Student: Which surface does this nanobody cover on its target, a bacterial restriction system protein with an Mrr-like N-terminal domain?

Target sequence: MEAEVASAITESELYVPLLQILDKAPGGFMTTAAIVVELENLFQPEGIDAEILKNRSDTHFSQKVRNIISHKNVPGNPINDGLVIYHSKRHGLEITDAGRAYLKRKGL

Starting nanobody: EVQLVESGGGVVQPGGSLRLSCAASGSIDSILTSAWYRQAPGKQRELVALILLNGRRRSADSVKGRFTISRVNAKDTVYLQMNSLRPEDTALYYCYMHIFSGGRFRNYWGQGTLVTVSS

Co-folded model of the target and the binder:
Amino acid sequence: MEAEVASAITESELYVPLLQILDKAPGGFMTTAAIVVELENLFQPEGIDAEILKNRSDTHFSQKVRNIISHKNVPGNPINDGLVIYHSKRHGLEITDAGRAYLKRKGL
Amino acid sequence: EVQLVESGGGVVQPGGSLRLSCAASGSIDSILTSAWYRQAPGKQRELVALILLNGRRRSADSVKGRFTISRVNAKDTVYLQMNSLRPEDTALYYCYMHIFSGGRFRNYWGQGTLVTVSS
């Protein structure tokens, strides 16, 4: 039986969907944990992305979501580009007016 | 309250085609992700195809080139066009939707529609 293989989901593929769910959330804010859940629901990860990280209760996909924060200084990242604010004390992300305007320009 | 109603399953010979439909009813703000899953006897449920809010599609390698997911937003309906059917496509097919409504994100599943591919 040939194993089913899905393409790995890249970190950058998460950026627009992240903005979209934050735009819908009350106050434009979601905790990191809630963001992971919603992006999992959107992408339905499988294969390697669905595998549990060693010694953790979360998946490789969830790590890719958290890496958006870890890579916040990289050009193109929504935090770096001012579309999203990271709130370390609130453990979450908030969409900015620039982020909402970006979605509007894309017809999203 | 949202309900998903699937239709279009049945018995077909190898090489045949079927079109599955899944209509969402109820109070809906936005349908975000729609997908078809399937589960054959003795196997785990697997993703067949999905379509994101922005229209991007992804499908399992086993069905690429044969199955196409589509949607009609005005009808809150998603379809799975299944061509060149094979016996190994025999399964119970489930509609899945991730929906935003009433200020909340929620998952909905249909009850499933049976597809049997048999000579």

Tutor: It covers a largely helical patch, where the target's nonpolar I21, L42 and F43 lie among charged and polar residues such as E13, K24, E38 and N41, plus the adjoining loop carrying Q44 and E46. All structures and binding effects here are computed, not measured. Each mutant is built on the best design so far, the incumbent, and compared with it.

Student: What does L50K, in CDR2, do?

Tutor: It is predicted to be very harmful. The leucine only grazes the target's F43 and Q44, yet with lysine the binder cannot be placed reliably. Perhaps a charge is costly in this partly nonpolar spot. The starting design stays.

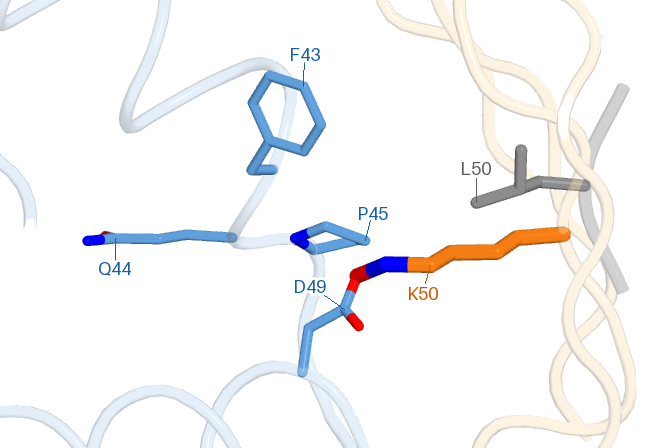
L50K near target F43 and Q44, with the old side chain gray, the new one orange and target residues blue. The close-ups each come from a single predicted structure, whose polar contacts are dashed; the discussion ignores those that don't recur across predictions.

Student: And T33R, in CDR1?

Tutor: Predicted affinity is far lower, so it is dropped. The threonine rests against target L42 and hydrogen-bonds to its backbone, while the arginine mutant has no dependable bound structure. Such a close approach probably leaves no room for a long, charged side chain.

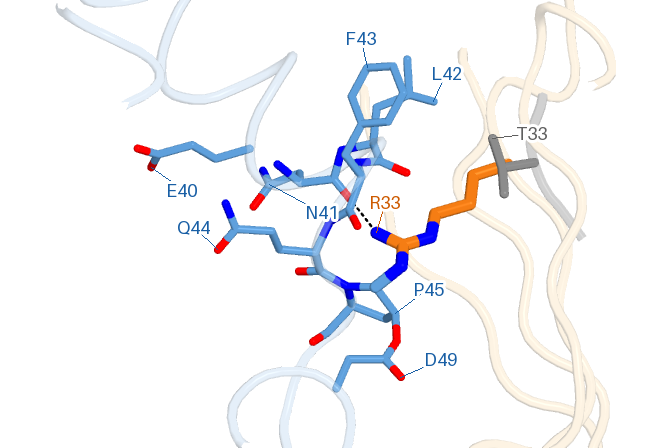
T33R with target N41, L42, F43 and Q44.

Student: What about H98F, in CDR3?

Tutor: It comes out far ahead in the prediction and becomes the incumbent. Histidine hydrogen-bonds to target E38 and lies against N41 and L42. Phenylalanine gives up that bond but presses against all three, although binder L32 loses its contact with L42. Covering this stretch of helix with a nonpolar ring seems worth more than the hydrogen bond.

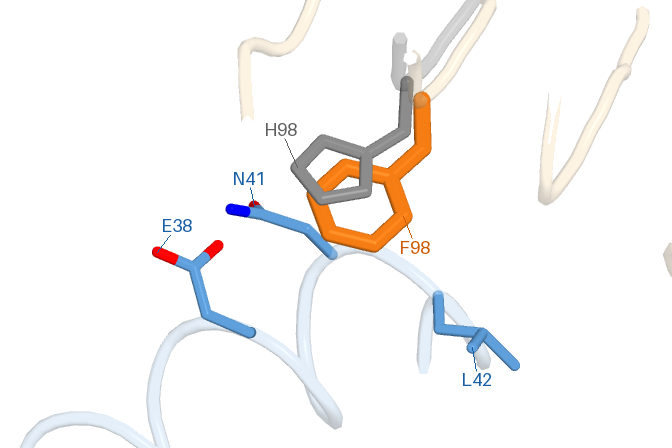
H98F beside target E38, N41 and L42.

Student: How does S30Y+T33A+L53F+F98H fare, across all three CDRs?

Tutor: It is computed to be strongly unfavorable, with no trustworthy placement, and is discarded. It replaces binder S30 and T33, which hydrogen-bond to target K24 and the L42 backbone respectively, enlarges L53, which brushes target Q20, and removes the new phenylalanine. That reversal is a plausible contributor, but the four effects cannot be separated.

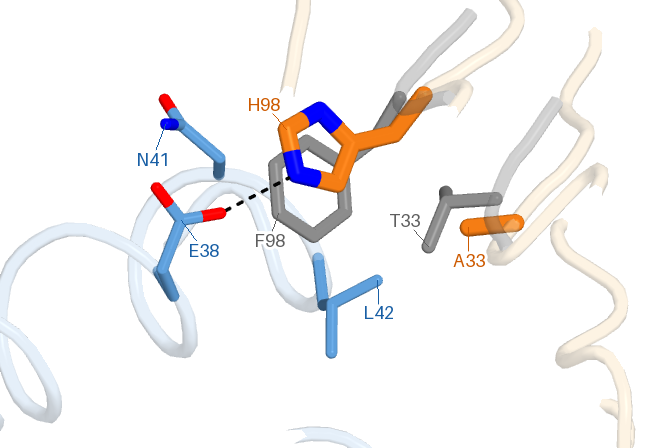
F98H and T33A with target E38, N41 and L42.

Student: What happens with T33S, in CDR1?

Tutor: This mutant is predicted to bind more tightly and takes over as incumbent. Serine keeps both the contact with target L42 and the hydrogen bond to its backbone, and binder D29 gains a salt bridge to target K24. Shedding a methyl while keeping the hydroxyl may let the loop settle more comfortably.

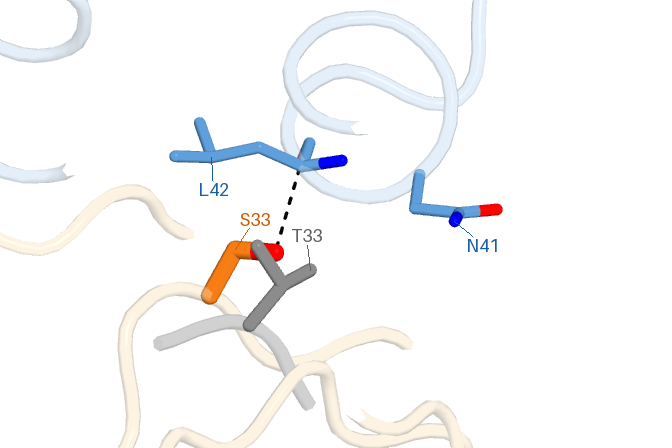
T33S next to target N41 and L42.

Student: And L52V, in CDR2?

Tutor: It is predicted to be harmless, but brings no gain, so leucine stays. Both side chains nestle against target L42 and F43, which suggests that the shorter one reaches this nonpolar patch well enough.

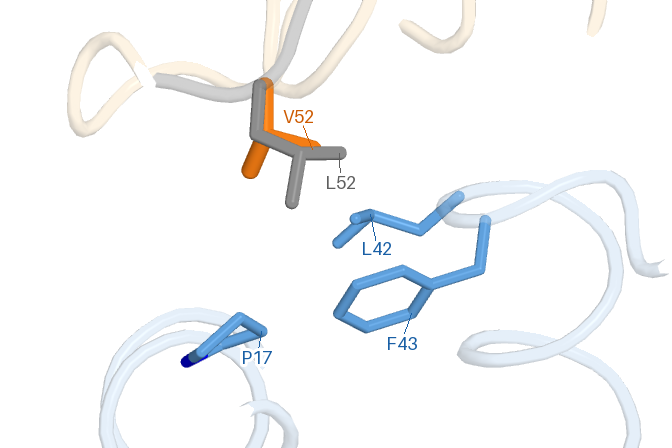
L52V with target P17, L42 and F43.

Student: What does Y96P do, at the base of CDR3?

Tutor: It falls far behind in the prediction and is not kept. Tyrosine hydrogen-bonds to the target's N41 backbone and to Q44, against which it also lies. Proline can donate no hydrogen bond and meets target P45 instead. The binder shifts, its Y37 and L50 losing Q44 while Y37 and N107 pick up P45. The tyrosine appears to anchor a wider network around Q44.

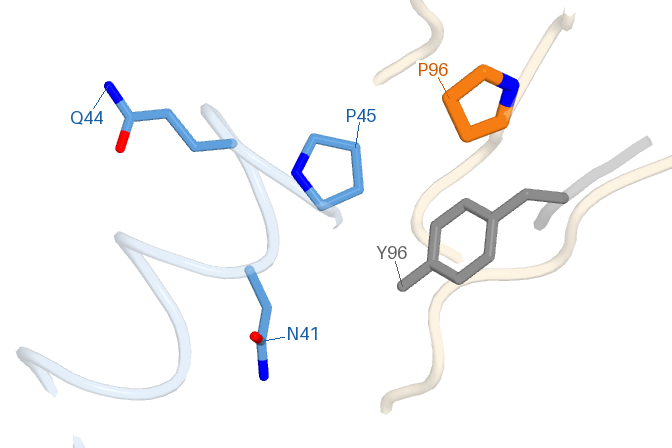
Y96P near target N41, Q44 and P45.

Student: How about S33R+G55F+S59R+F105W, spread over the three CDRs?

Tutor: Predicted affinity drops sharply, and the incumbent stands. In the incumbent, S33 hydrogen-bonds to the target's L42 backbone and S59 to its E4, F105 covers its I21, K24 and E38, and G55 has no lasting partner. The mutant has no credible binding position. Arginine at 33 is a suspect, given T33R, though the others may contribute.

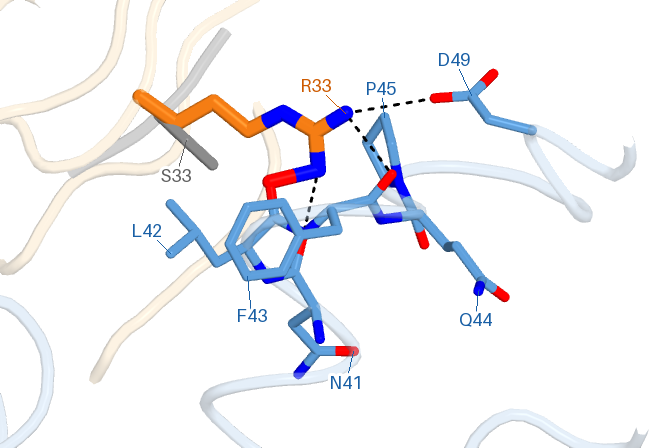
S33R with target N41, L42, F43 and Q44.

Student: And S34T+L52F+L53F+F98N, also in all three CDRs?

Tutor: That set is predicted to be very harmful and is rejected, with no reliable complex to inspect. Binder S34 has no consistent contact, but L52 sits against target L42 and F43, L53 against Q20, and F98 against E38, N41 and L42. Two new rings might crowd CDR2, while asparagine offers little nonpolar surface at 98. No single cause is isolated.

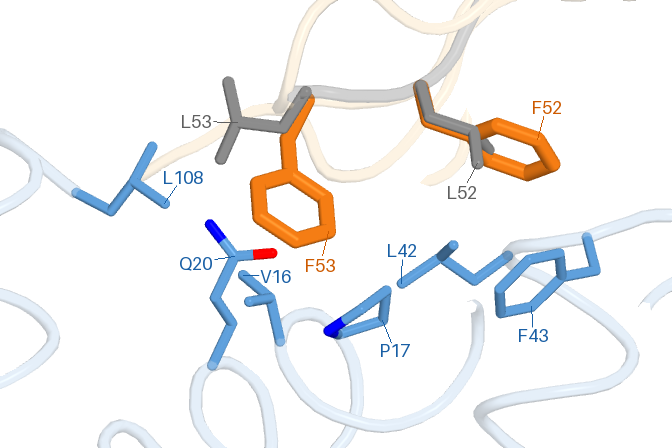
L52F and L53F laid onto the earlier design's pose, near target P17, Q20, L42 and F43.

Student: What about R104T, in CDR3?

Tutor: Predicted affinity is about the same, and the incumbent keeps its arginine. Neither residue holds a contact with the target, which probably explains why losing the charge matters so little.

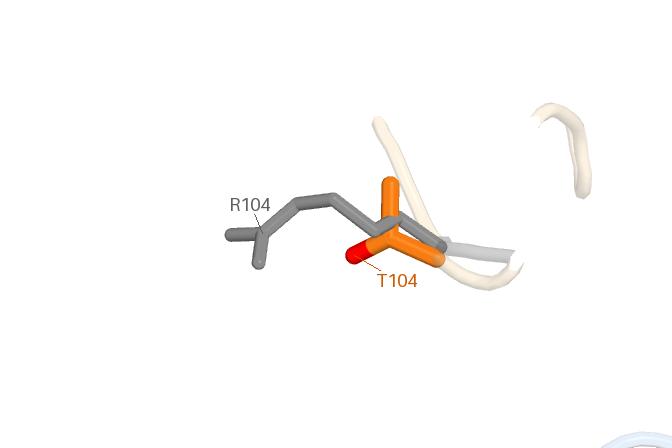
R104T, with no target residue close enough to draw.

Student: And its neighbor, F105Y?

Tutor: It is predicted to bind much more weakly, so phenylalanine stays. The original ring lies across target I21, K24 and E38. Tyrosine retains I21 and E38 and adds a hydrogen bond to the I21 backbone, but loses K24, while binder L50 loses target Q44. Accommodating the hydroxyl may displace the ring or cost more in lost hydration than the bond repays.

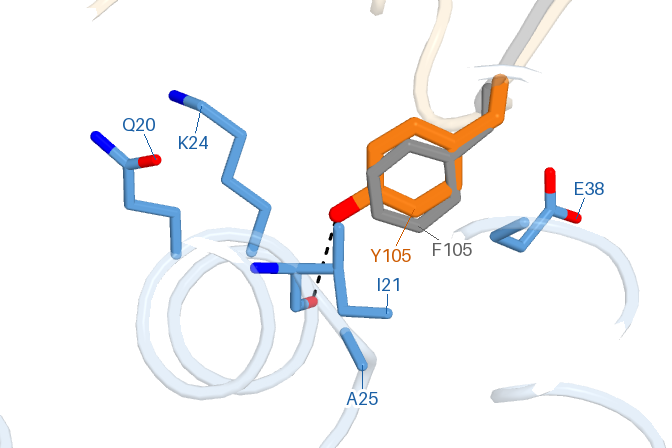
F105Y among target I21, K24 and E38.

Student: What comes of S30A+L52V+N54P+R56G, in CDR1 and CDR2?

Tutor: It is computed to be favorable, and all four mutations enter the incumbent. Where N54 has no regular partner, proline meets the target's nonpolar V16 and L108. V52 keeps target L42 and F43. A30 gives up the hydrogen bond to target K24, and G56 gives up arginine's contact with target V5 and salt bridge to E13.

Elsewhere, binder R58 trades its hydrogen bond to the target's F43 backbone for bonds to the S7 and A8 backbone, and lies along I9. Binder D29 loses its salt bridge to K24, and L50 its contact with Q44. The proline's contacts and the repositioned arginine plausibly outweigh the losses, but only L52V has been seen alone, and it is neutral there.

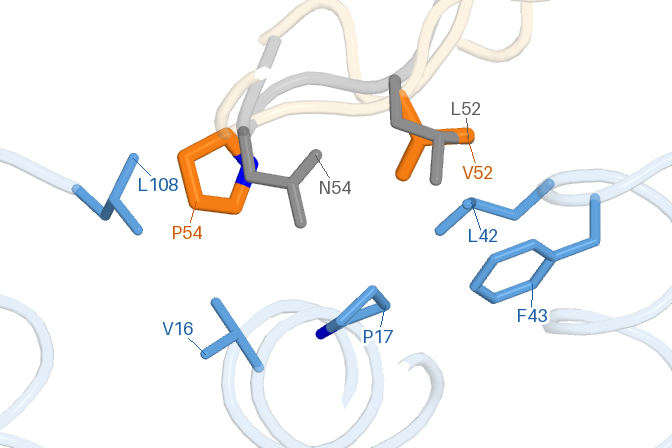
L52V and N54P with target V16, L42, F43 and L108.

Student: What does N107D do, in CDR3?

Tutor: It is computed to be highly unfavorable and is left out. Asparagine only skims target N41, yet the aspartate mutant cannot be placed with any certainty. That light contact doesn't explain the result, though repulsion from an acidic target surface is a possibility.

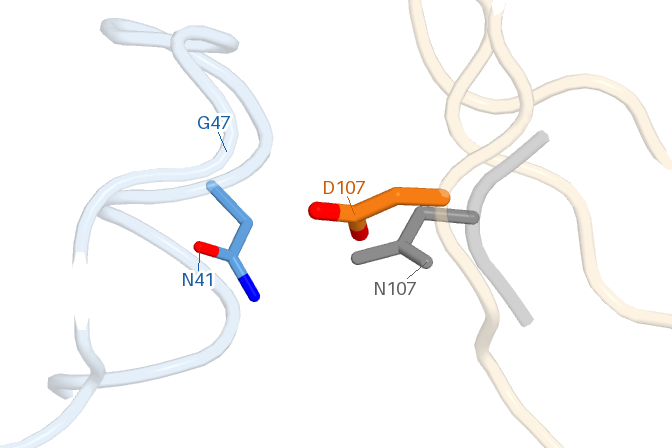
N107D near target N41 and G47.

Student: What if R104T is made in the present incumbent's CDR3?

Tutor: It again comes out level in the prediction and is not adopted. As before, neither arginine nor threonine engages the target consistently.

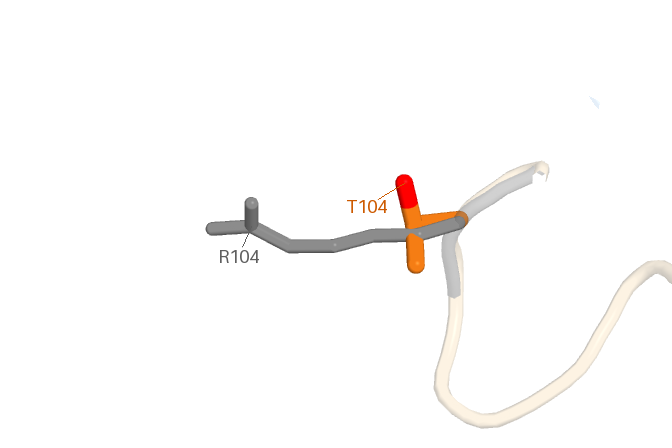
R104T, with no target residue within drawing distance.

Student: How does S33V+P54K+R58K+F105Y do, across the three CDRs?

Tutor: It comes out far behind in the prediction, without a convincing bound arrangement, so nothing carries forward. Valine removes the hydroxyl beside target L42, and K54 puts a charge where proline meets target V16 and L108. K58 has fewer hydrogen-bond donors than arginine, which reaches the target's S7 and A8 backbone and forms a salt bridge with E13. Since F105Y alone is predicted to be very harmful, the others cannot be judged individually.

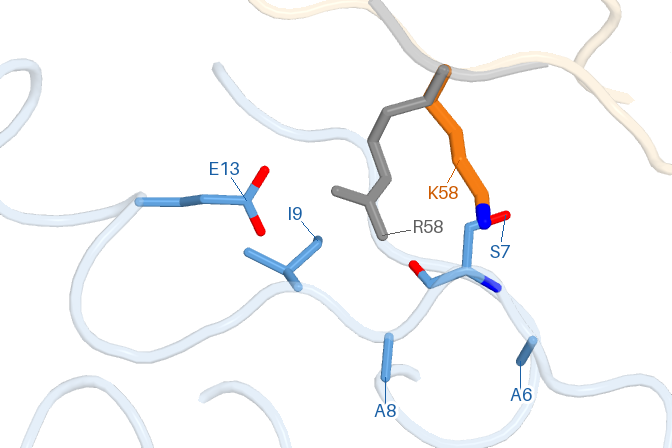
R58K laid onto the earlier design's pose, with target S7, A8, I9 and E13.

Student: And L32R+S33A+F100R+N107R, in CDR1 and CDR3?

Tutor: Predicted affinity is much lower, no dependable complex emerges, and the incumbent remains. Its L32 rests on target Q20 and L42, S33 bonds to the L42 backbone, F100 leans on K24, and N107 just reaches N41. Although the target is acidic overall, the arginines may spoil nonpolar contacts or repel K24, and the missing hydroxyl may also count.

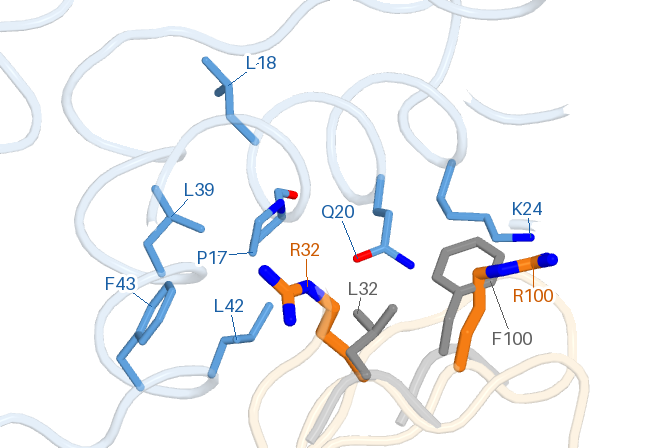
L32R and F100R laid onto the earlier design's pose, near target Q20, K24 and L42.

Student: What about F98V, in CDR3?

Tutor: It is predicted to bind more weakly and is not retained. Valine still touches target N41 and L42 but no longer reaches E38. Binder V52 and N107 gain contacts with target P17 and N41 respectively, while Y37 stops lying against Q44. Being nonpolar is apparently not enough at 98, where size seems to matter too.

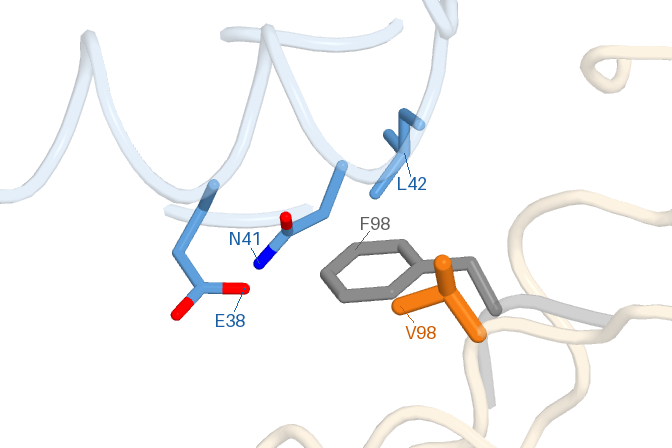
F98V beside target E38, N41 and L42.

Student: Which design is best overall?

Tutor: The one carrying S30A+T33S+L52V+N54P+R56G+H98F. It is predicted to bind far more tightly than the start, with a confidently modelled interface.

Final nanobody: EVQLVESGGGVVQPGGSLRLSCAASGSIDAILSSAWYRQAPGKQRELVALIVLPGGRRSADSVKGRFTISRVNAKDTVYLQMNSLRPEDTALYYCYMFIFSGGRFRNYWGQGTLVTVSS

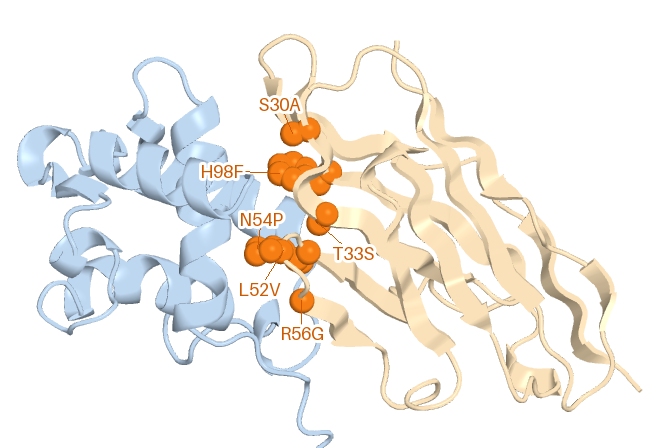
The whole final complex, with the target pale blue, the binder pale orange and side chains that differ from the start as orange spheres.

Student: So what does this target want from a binder?

Tutor: The predictions favor nonpolar cover over its helices, with a few well-placed hydrogen bonds. On the binder, that means phenylalanine at 98 over target E38, N41 and L42, and at 105 over I21, K24 and E38. They favor a small hydroxyl-bearing residue at 33 for the L42 backbone, with serine ahead of threonine, leucine or valine at 52 for L42 and F43, and tyrosine at 96, holding target Q44 together with framework Y37.

Binder P54 against target V16 and L108, and R58 reaching the S7 and A8 backbone and E13, belong to the favored arrangement, though neither is tested alone. Position 104 accepts arginine or threonine.

The predictions disfavor lysine at 50, arginine at 33, aspartate at 107, proline at 96, histidine or valine at 98, and tyrosine at 105, where even an added hydrogen bond accompanies much lower computed affinity.